The starting design was a 77-residue minibinder against the ASP external chaperone domain-containing protein from Rheinheimera, or possibly one domain of it.

Target sequence: MKLSTLLLATLVATTTPVALAQTAESEPQTTFGVYQIQPGLVAVTAENTDDRQVVENVGEMQVINVQQPAASNRVQTNVVVRNVLSGELAVVTGRISVLSNDAAAVKAAATRLGLKQLHSFNKGQVLVLQASADADLLALTTALKQVGGVTKVKLDVLENKQEAH

Starting binder sequence: DDDKLTMRATFKIVKDGKLTEGSVDVTFTNPKPGEEYSFTTPYEEDDIDVFIFFSFRDGDPPEVEIIVFDDDDDDDD

The predicted pose of the binder on its target:
């Protein structure tokens, strides 16, 4: 019996991705959208004021070097990323904005997912939700995109250049 | 005549793998401290929604929140 033939139909993706990864220089790549995670950096508030490790400021946050890069590829609150289009550093805030035509469905989903509502704008069409510090934010955005009435979900990333004057 | 305040909101947009800057001019007539104002606009066709929220305070420029629903965190094609 050729059990490997049946598994080959389900495992074709494993052999192919491994071969393609060799041309990518084998660097573990943790990206989402236009952002690339920077595991040697972490974001802290300015009140954690050991200036000796500060690389730069992003809004109210300080980006610092760490000696031991995080082993996790999860997108969590205060993860430092680089916008590969601008080259600038940014910080994952742990907030998720949801555009929907059914605010009640989004609020119910937020409760099930352990998200706290921070803001409701435009008669509930835009809800801003706060995740816990250790939450897997990409998993949460995926779950929110599946809620009926949701049209768009944005993982909030703090960058230096949104303003009005 | 009423006092009018025009503000320009600027923001970054990711669409079709490109980063561009967008802007919207917003005009207020006699904005009142303690009030919030919101604007929504489809930006460049209908694929990108920009929501801009202003909170006016006495004696200071308003606090501004800009939320851009674009492609910057979407791994879909």
């Amino acid at each position: 019996m050729k059990l490997s033939t049946l598994l080959l139909a389900t495992l074709v993706a494993t052999t192919t991705p491994v071969a393609l990864a060799q041309t990518a220089e084998s660097e573990p790549q943790t990206t989402f959208g236009v952002y690339q995670i920077q595991p040697g950096l972490v974001a802290v508030t300015a009140e954690n004021t050991d200036d000796r490790q500060v690389v730069e400021n992003v809004g109210e946050m300080q980006v610092i070097n760490v000696q031991q890069p995080a082993a996790s590829n999860r997108v969590q609150t205060n993860v430092v990323v680089r916008n590969v289009l601008s080259g600038e550093l940014a910080v994952v805030t742990g907030r998720i904005s949801v555009l929907s035509n059914d605010a009640a469905a989004v609020k119910a989903a937020a409760t099930r997912l352990g998200l706290k509502q921070l803001h409701s704008f435009n008669k509930g069409q835009v809800l801003v939700l706060q995740a816990s510090a250790d939450a897997d934010l990409l998993a949460l955005t995926t779950a929110l995109k599946q809620v009926g009435g949701v049209t768009k979900v944005k993982l909030d990333v703090l960058e230096n250049k949104q303003e009005a004057h | 005549d009423d006092d009018k305040l025009t503000m320009r909101a600027t923001f970054k947009i990711v669409k079709d793998g490109k980063l561009t800057e967008g802007s919207v001019d917003v005009t207020f007539t006699n904005p009142k401290p303690g009030e919030e104002y919101s604007f929504t606009t489809p930006y460049e066709e209908d694929d990108i929604d920009v929501f801009i929220f202003f909170s006016f305070r006495d004696g200071d420029p308003p606090e501004v929140e800009i939320i851009v629903f674009d492609d910057d965190d979407d791994d879909d094609d």

The binder's first strand paired with target Glu163 and His165 through backbone hydrogen bonds. Binder Phe51, Phe53 and Phe69 lay against a strand surface that included target Leu99, Phe121 and Val126, while an acidic tail ran past target Lys154 toward Tyr35 and Phe32. All structures and changes in binding described here were computed, not measured. Each variant was made from and compared with the reference, the best design up to that point. Substitutions always refer to the binder.

Asp72 to Ala, in the tail, was predicted to improve on the starting design and became the reference. The aspartate had hydrogen-bonded to target Tyr35 and formed a salt bridge with Lys154, but it also lay near the like charge of Glu159. Alanine gave up those side-chain bonds while keeping the packing on Tyr35 and the backbone hydrogen bond with Val34. Relief of repulsion may have outweighed the loss. Elsewhere, binder Asp74 gained a salt bridge with target Lys145, although binder Val14 and Ile67 lost some packing.

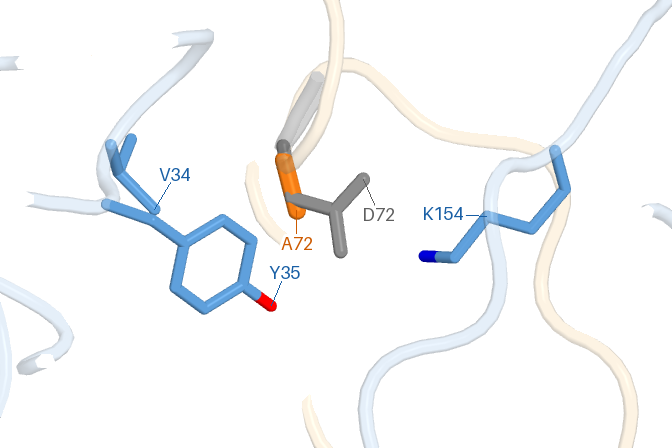
Asp72 to Ala near target Val34, Tyr35 and Lys154, with the old binder laid onto the new pose (old side chain gray, new orange, target residues blue). Only one of the repeated predictions is pictured each time, with dashes for its possible hydrogen bonds; the description keeps to bonds found in a majority of the models.

For Glu21 to Leu, Phe39 to Gln and Ile66 to Leu together, the computed result was far weaker binding. Of these strand residues, only Ile66 had reached the target, grazing Gln162 and Glu163, and none of the replacements made steady contact. The pose shifted, and the salt bridge from binder Lys12 to target Glu88 was among the losses. Disturbed packing within the binder was a possible cause, but no single substitution could be blamed.

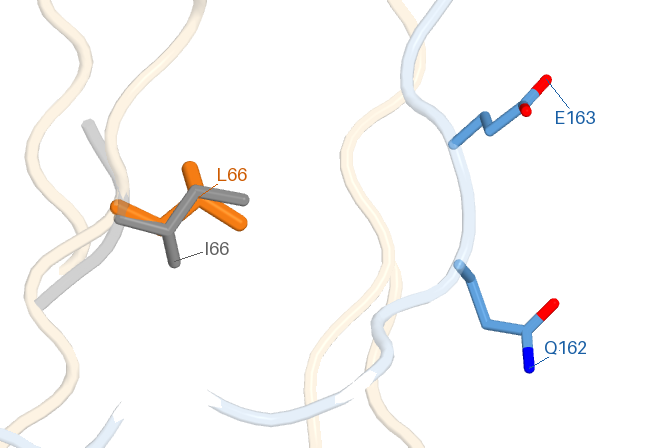
Ile66 to Leu near target Gln162 and Glu163.

There was reason to expect that Asp1 to Glu, Lys18 to Thr and Val68 to Pro would make binding far weaker. No reliable pose emerged. Asp1 had been free of the target and Lys18 had only brushed target Leu85, whereas the backbone of Val68 had hydrogen-bonded to target Lys154. Proline lacks an amide hydrogen and fits poorly within strands, making it the likeliest cause, though it was not tested alone.

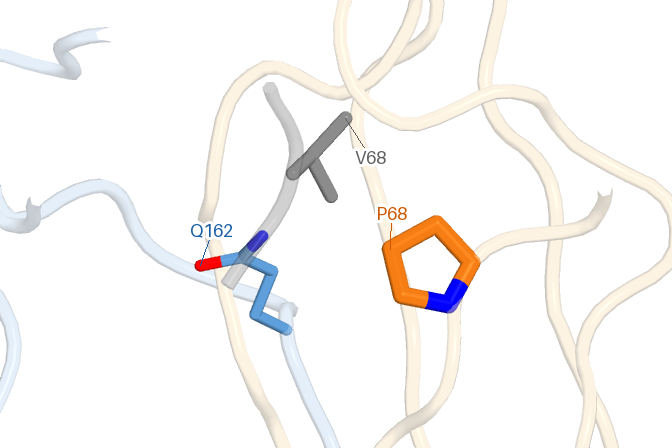
Val68 to Pro near target Gln162, with the variant laid onto the earlier pose.

Thr27 to Glu was predicted to be about equivalent to the reference and was not retained. Neither side chain at this second-strand position held a steady contact with the target, so the added charge apparently had little to attract or repel.

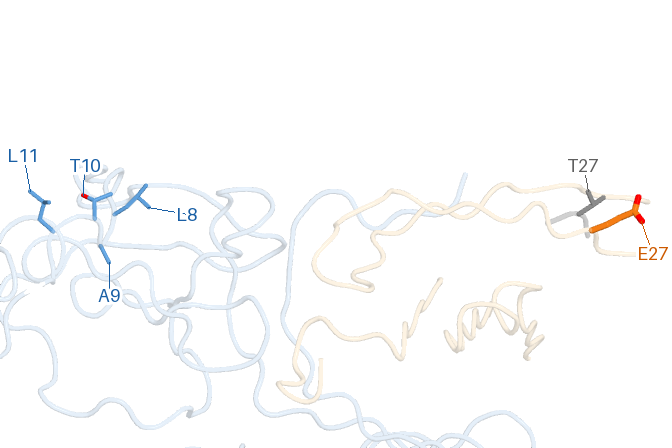
Thr27 to Glu, shown with target Leu8, Ala9, Thr10 and Leu11.

Combining Arg8 to Gln, Phe28 to Leu and Phe53 to Asp gave much weaker computed binding, with no dependable placement of the binder. Arg8 had paired with target His165 through its backbone, and Phe28 had made no steady contact. Phe53 had rested on target Phe121 and Val126, where a carboxylate would be costly to bury. That mismatch offered a plausible explanation, although the other substitutions may have contributed.

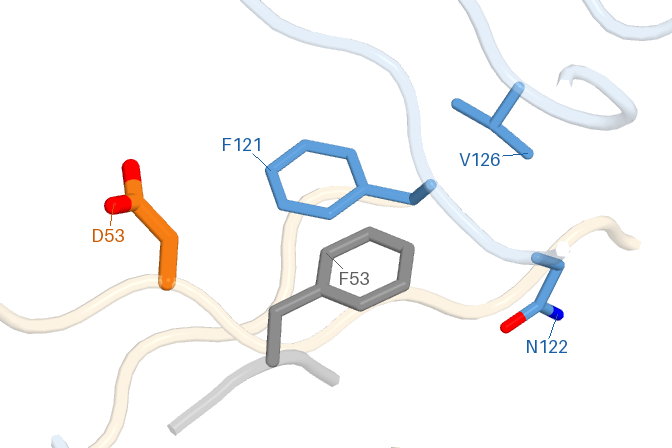
Phe53 to Asp near target Phe121, Asn122 and Val126, with the variant laid onto the earlier pose.

Asp73 to Tyr, in the tail, could be expected to make binding weaker. Tyrosine kept the aspartate's contacts with target Phe32, Lys154 and Leu155 and added packing on Tyr35. However, the pose shifted, and binder Ala72 lost its own packing on Tyr35, Asp70 its salt bridge with target Lys154, and Phe69 its contact with target Val153. The larger ring seemed to win its new contact at its neighbours' expense.

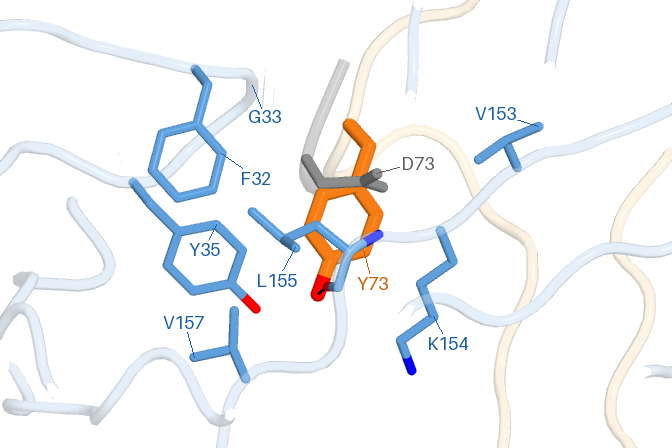
Asp73 to Tyr among target Phe32, Tyr35, Lys154 and Leu155.

The variant carrying Thr6 to Ile, Ala9 to Lys and Glu21 to Leu was predicted to be far worse than the reference. Position 6 stayed free of the target and Leu21 gained packing on target Gln162, but Lys9 lost the light contact that alanine had made with target Glu163 and Ala164. In the shifted pose, the Asp70 salt bridge and the Ala72 backbone bond also disappeared. A long, charged side chain may have fitted poorly in the pairing strand, but its effect was not isolated.

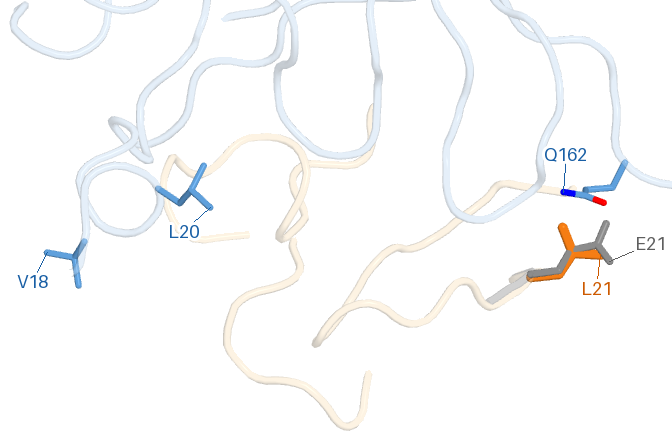
Glu21 to Leu, shown with target Val18, Leu20 and Gln162.

Computed for Ile66 to Gln alone, binding was far weaker, and the complex could not be modelled with confidence. The isoleucine's marginal contact with target Gln162 and Glu163 did not explain so large an effect. Its hydrophobic, β-branched side chain may instead have supported the fifth strand, which would also fit the poor result of the variant containing Leu66.

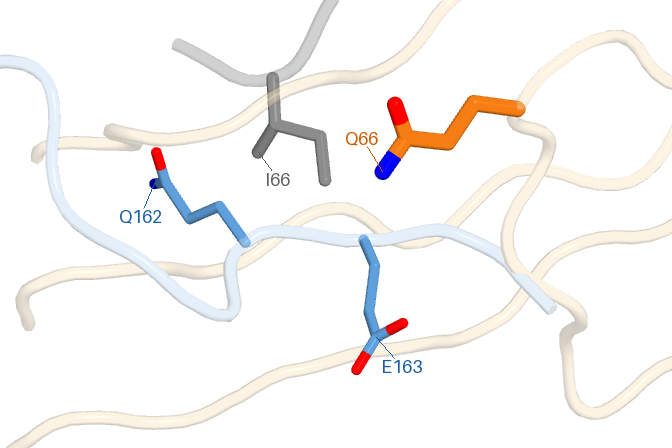
Ile66 to Gln near target Gln162 and Glu163, with the variant laid onto the earlier pose.

There were grounds to expect that Thr6 to Met, Phe54 to Ala and Phe69 to Val would greatly weaken binding. No trustworthy pose was obtained. Thr6 and Phe54 had made no steady contact, but Phe69 had covered target Ser97 to Leu99, Val126 and Lys152 to Lys154. Valine was probably too small to span that surface, and removing the Phe54 ring may also have loosened the binder's fold.

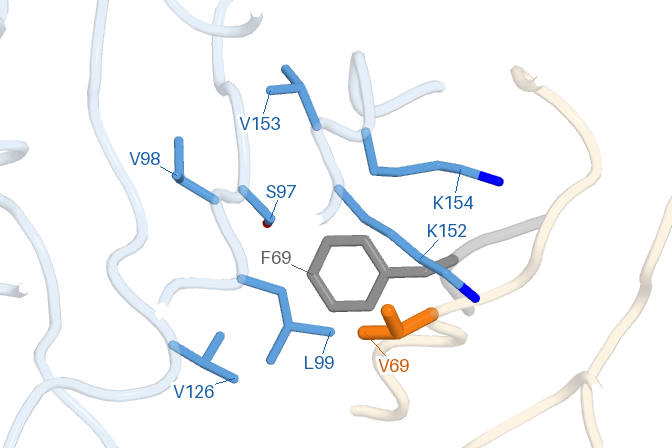
Phe69 to Val near target Ser97 to Leu99, Val126 and Lys152 to Lys154, with the variant laid onto the earlier pose.

With Leu5 to Gly, Phe51 to Ile and Phe69 to Asn, the design was predicted to fare far worse than the reference, and its placement was unresolved. Leu5 had lain clear of the target, while Phe51 had packed on target Leu99, Gln125 and Val126, beside the patch covered by Phe69. Losing both rings probably removed much of the hydrophobic contact, and glycine may have weakened the first strand. Their separate effects remained unknown.

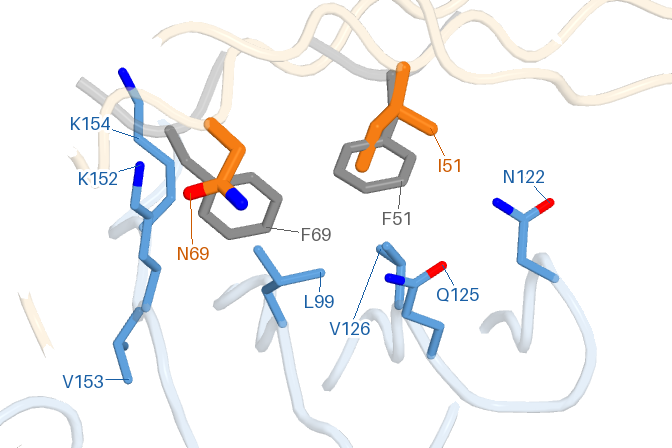
Phe69 to Asn and Phe51 to Ile near target Leu99, Gln125, Val126 and Lys154, with the variant laid onto the earlier pose.

For Arg8 to Thr, computed binding was essentially unaltered, and the reference stood. Threonine preserved the backbone hydrogen bond with target His165. Because that bond required no particular side chain, a residue well suited to strands could apparently serve as well as arginine.

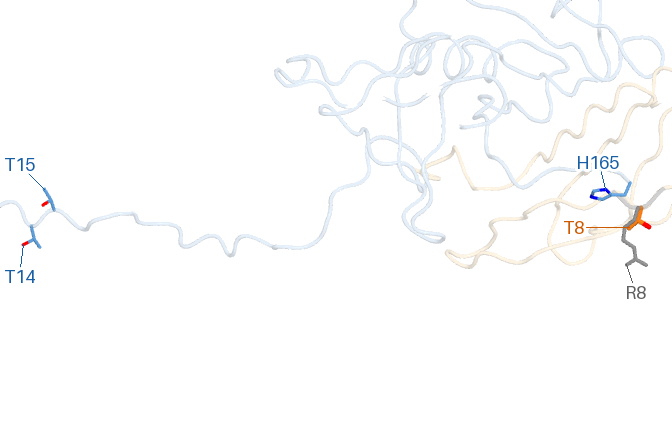
Arg8 to Thr, shown with target Thr14, Thr15 and His165.

Glu21 to Ile, Thr27 to Leu and Ile66 to Ser were together expected to make binding far weaker. The binder found no convincing pose. Positions 21 and 27 had lacked steady target contacts, so the interface explained little. Serine, however, removed the isoleucine near target Gln162 whose replacement by another polar residue had been damaging on its own.

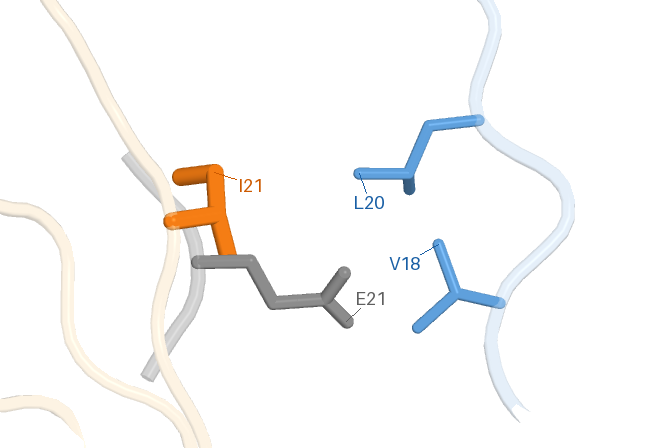
Glu21 to Ile, shown with target Val18 and Leu20, with the variant laid onto the earlier pose.

Phe53 to Leu was predicted to be roughly level with the reference and was not carried forward. Leucine kept the packing on target Phe121 but no longer reached Val126. Meanwhile, binder Phe51 gained contacts with target Phe121 and Asn122, and binder Glu65 hydrogen-bonded to target His119, perhaps compensating. Together with the Asp53 variant, this suggested a need for hydrophobicity more than for an aromatic ring.

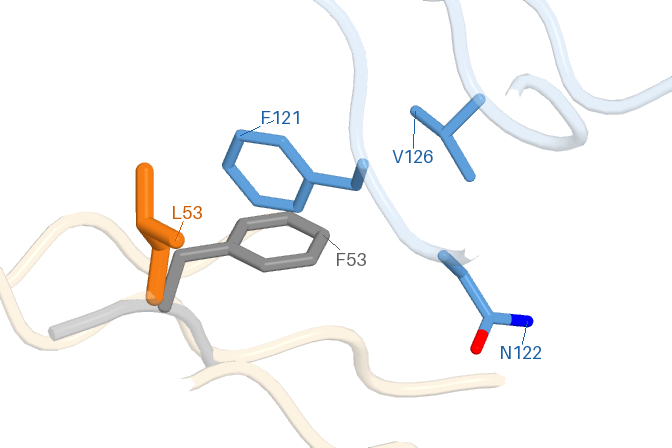
Phe53 to Leu near target Phe121, Asn122 and Val126.

The calculation for Asp70 to Met gave far weaker binding, without a credible pose. This loop aspartate had formed a salt bridge with target Lys154, which neutral methionine could not replace. The pairing may have been especially important in a reference that had already lost the bridge from Asp72 to the same lysine.

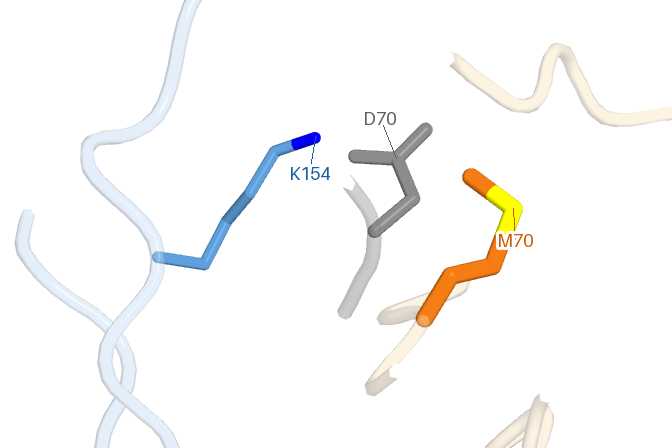
Asp70 to Met near target Lys154, with the variant laid onto the earlier pose.

There was reason to expect that Phe39 to Ile would leave binding neither stronger nor weaker, so the reference was kept. Neither residue at this third-strand position engaged the target steadily. Isoleucine may have preserved hydrophobic packing within the binder that the earlier glutamine could not.

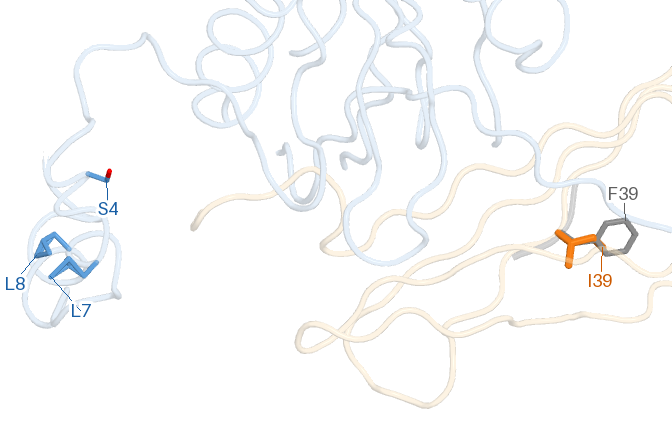
Phe39 to Ile, shown with target Ser4, Leu7 and Leu8.

The combination of Asp49 to Val, Asp60 to Gly and Glu65 to Phe was predicted to be better and became the reference. Val49 kept the packing on target Leu99 but gave up the salt bridge with Lys152, while loop position 60 remained without steady contact. Unlike the glutamate, Phe65 packed on target Phe121 and Val128. As the pose shifted, binder Phe51 moved from target Leu99 onto Phe121, Phe69 left target Val126, and Lys12 lost its salt bridge. Wider hydrophobic coverage plausibly outweighed the lost charge pairs, although no substitution could be credited individually.

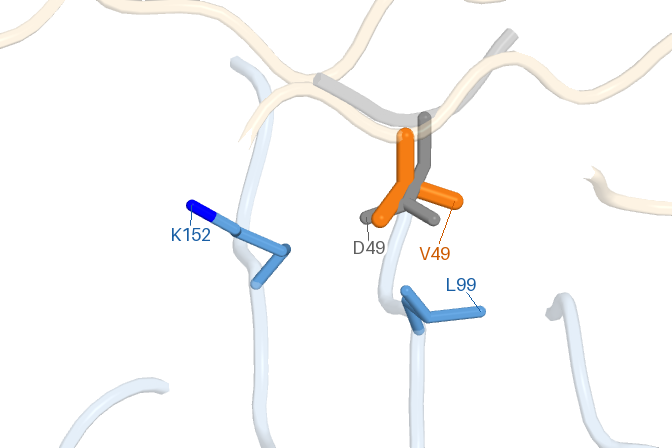
Asp49 to Val near target Leu99 and Lys152.

This design, carrying Val49, Gly60, Phe65 and Ala72, was the best overall. It had a confidently modelled interface and was predicted to bind far better than the starting design.

Final binder sequence: DDDKLTMRATFKIVKDGKLTEGSVDVTFTNPKPGEEYSFTTPYEEDDIVVFIFFSFRDGGPPEVFIIVFDDADDDDD

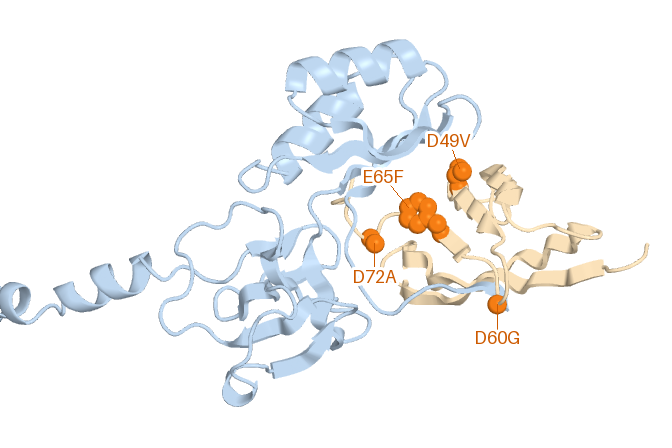
The final complex, with the target pale blue, the binder pale orange and the side chains that differ from the start as orange spheres.

The predictions favored hydrophobic coverage of target Leu99, Phe121, Val126 and Val128, supplied by binder Val49, Phe51, Phe65 and Phe69, with either phenylalanine or leucine at position 53. They also favored intact backbone bonds from binder positions 8, 10 and 68, and retention of Ile66 despite its modest contact. In the tail, they favored Asp70 opposite target Lys154, a small neutral residue at position 72, and aspartate over a bulky ring at 73. Polar replacements at 66 and loss of the charge at 70 were to be avoided. On the less certain evidence of combined substitutions, so were proline at 68, lysine at 9, a charge at 53 and smaller side chains at 69.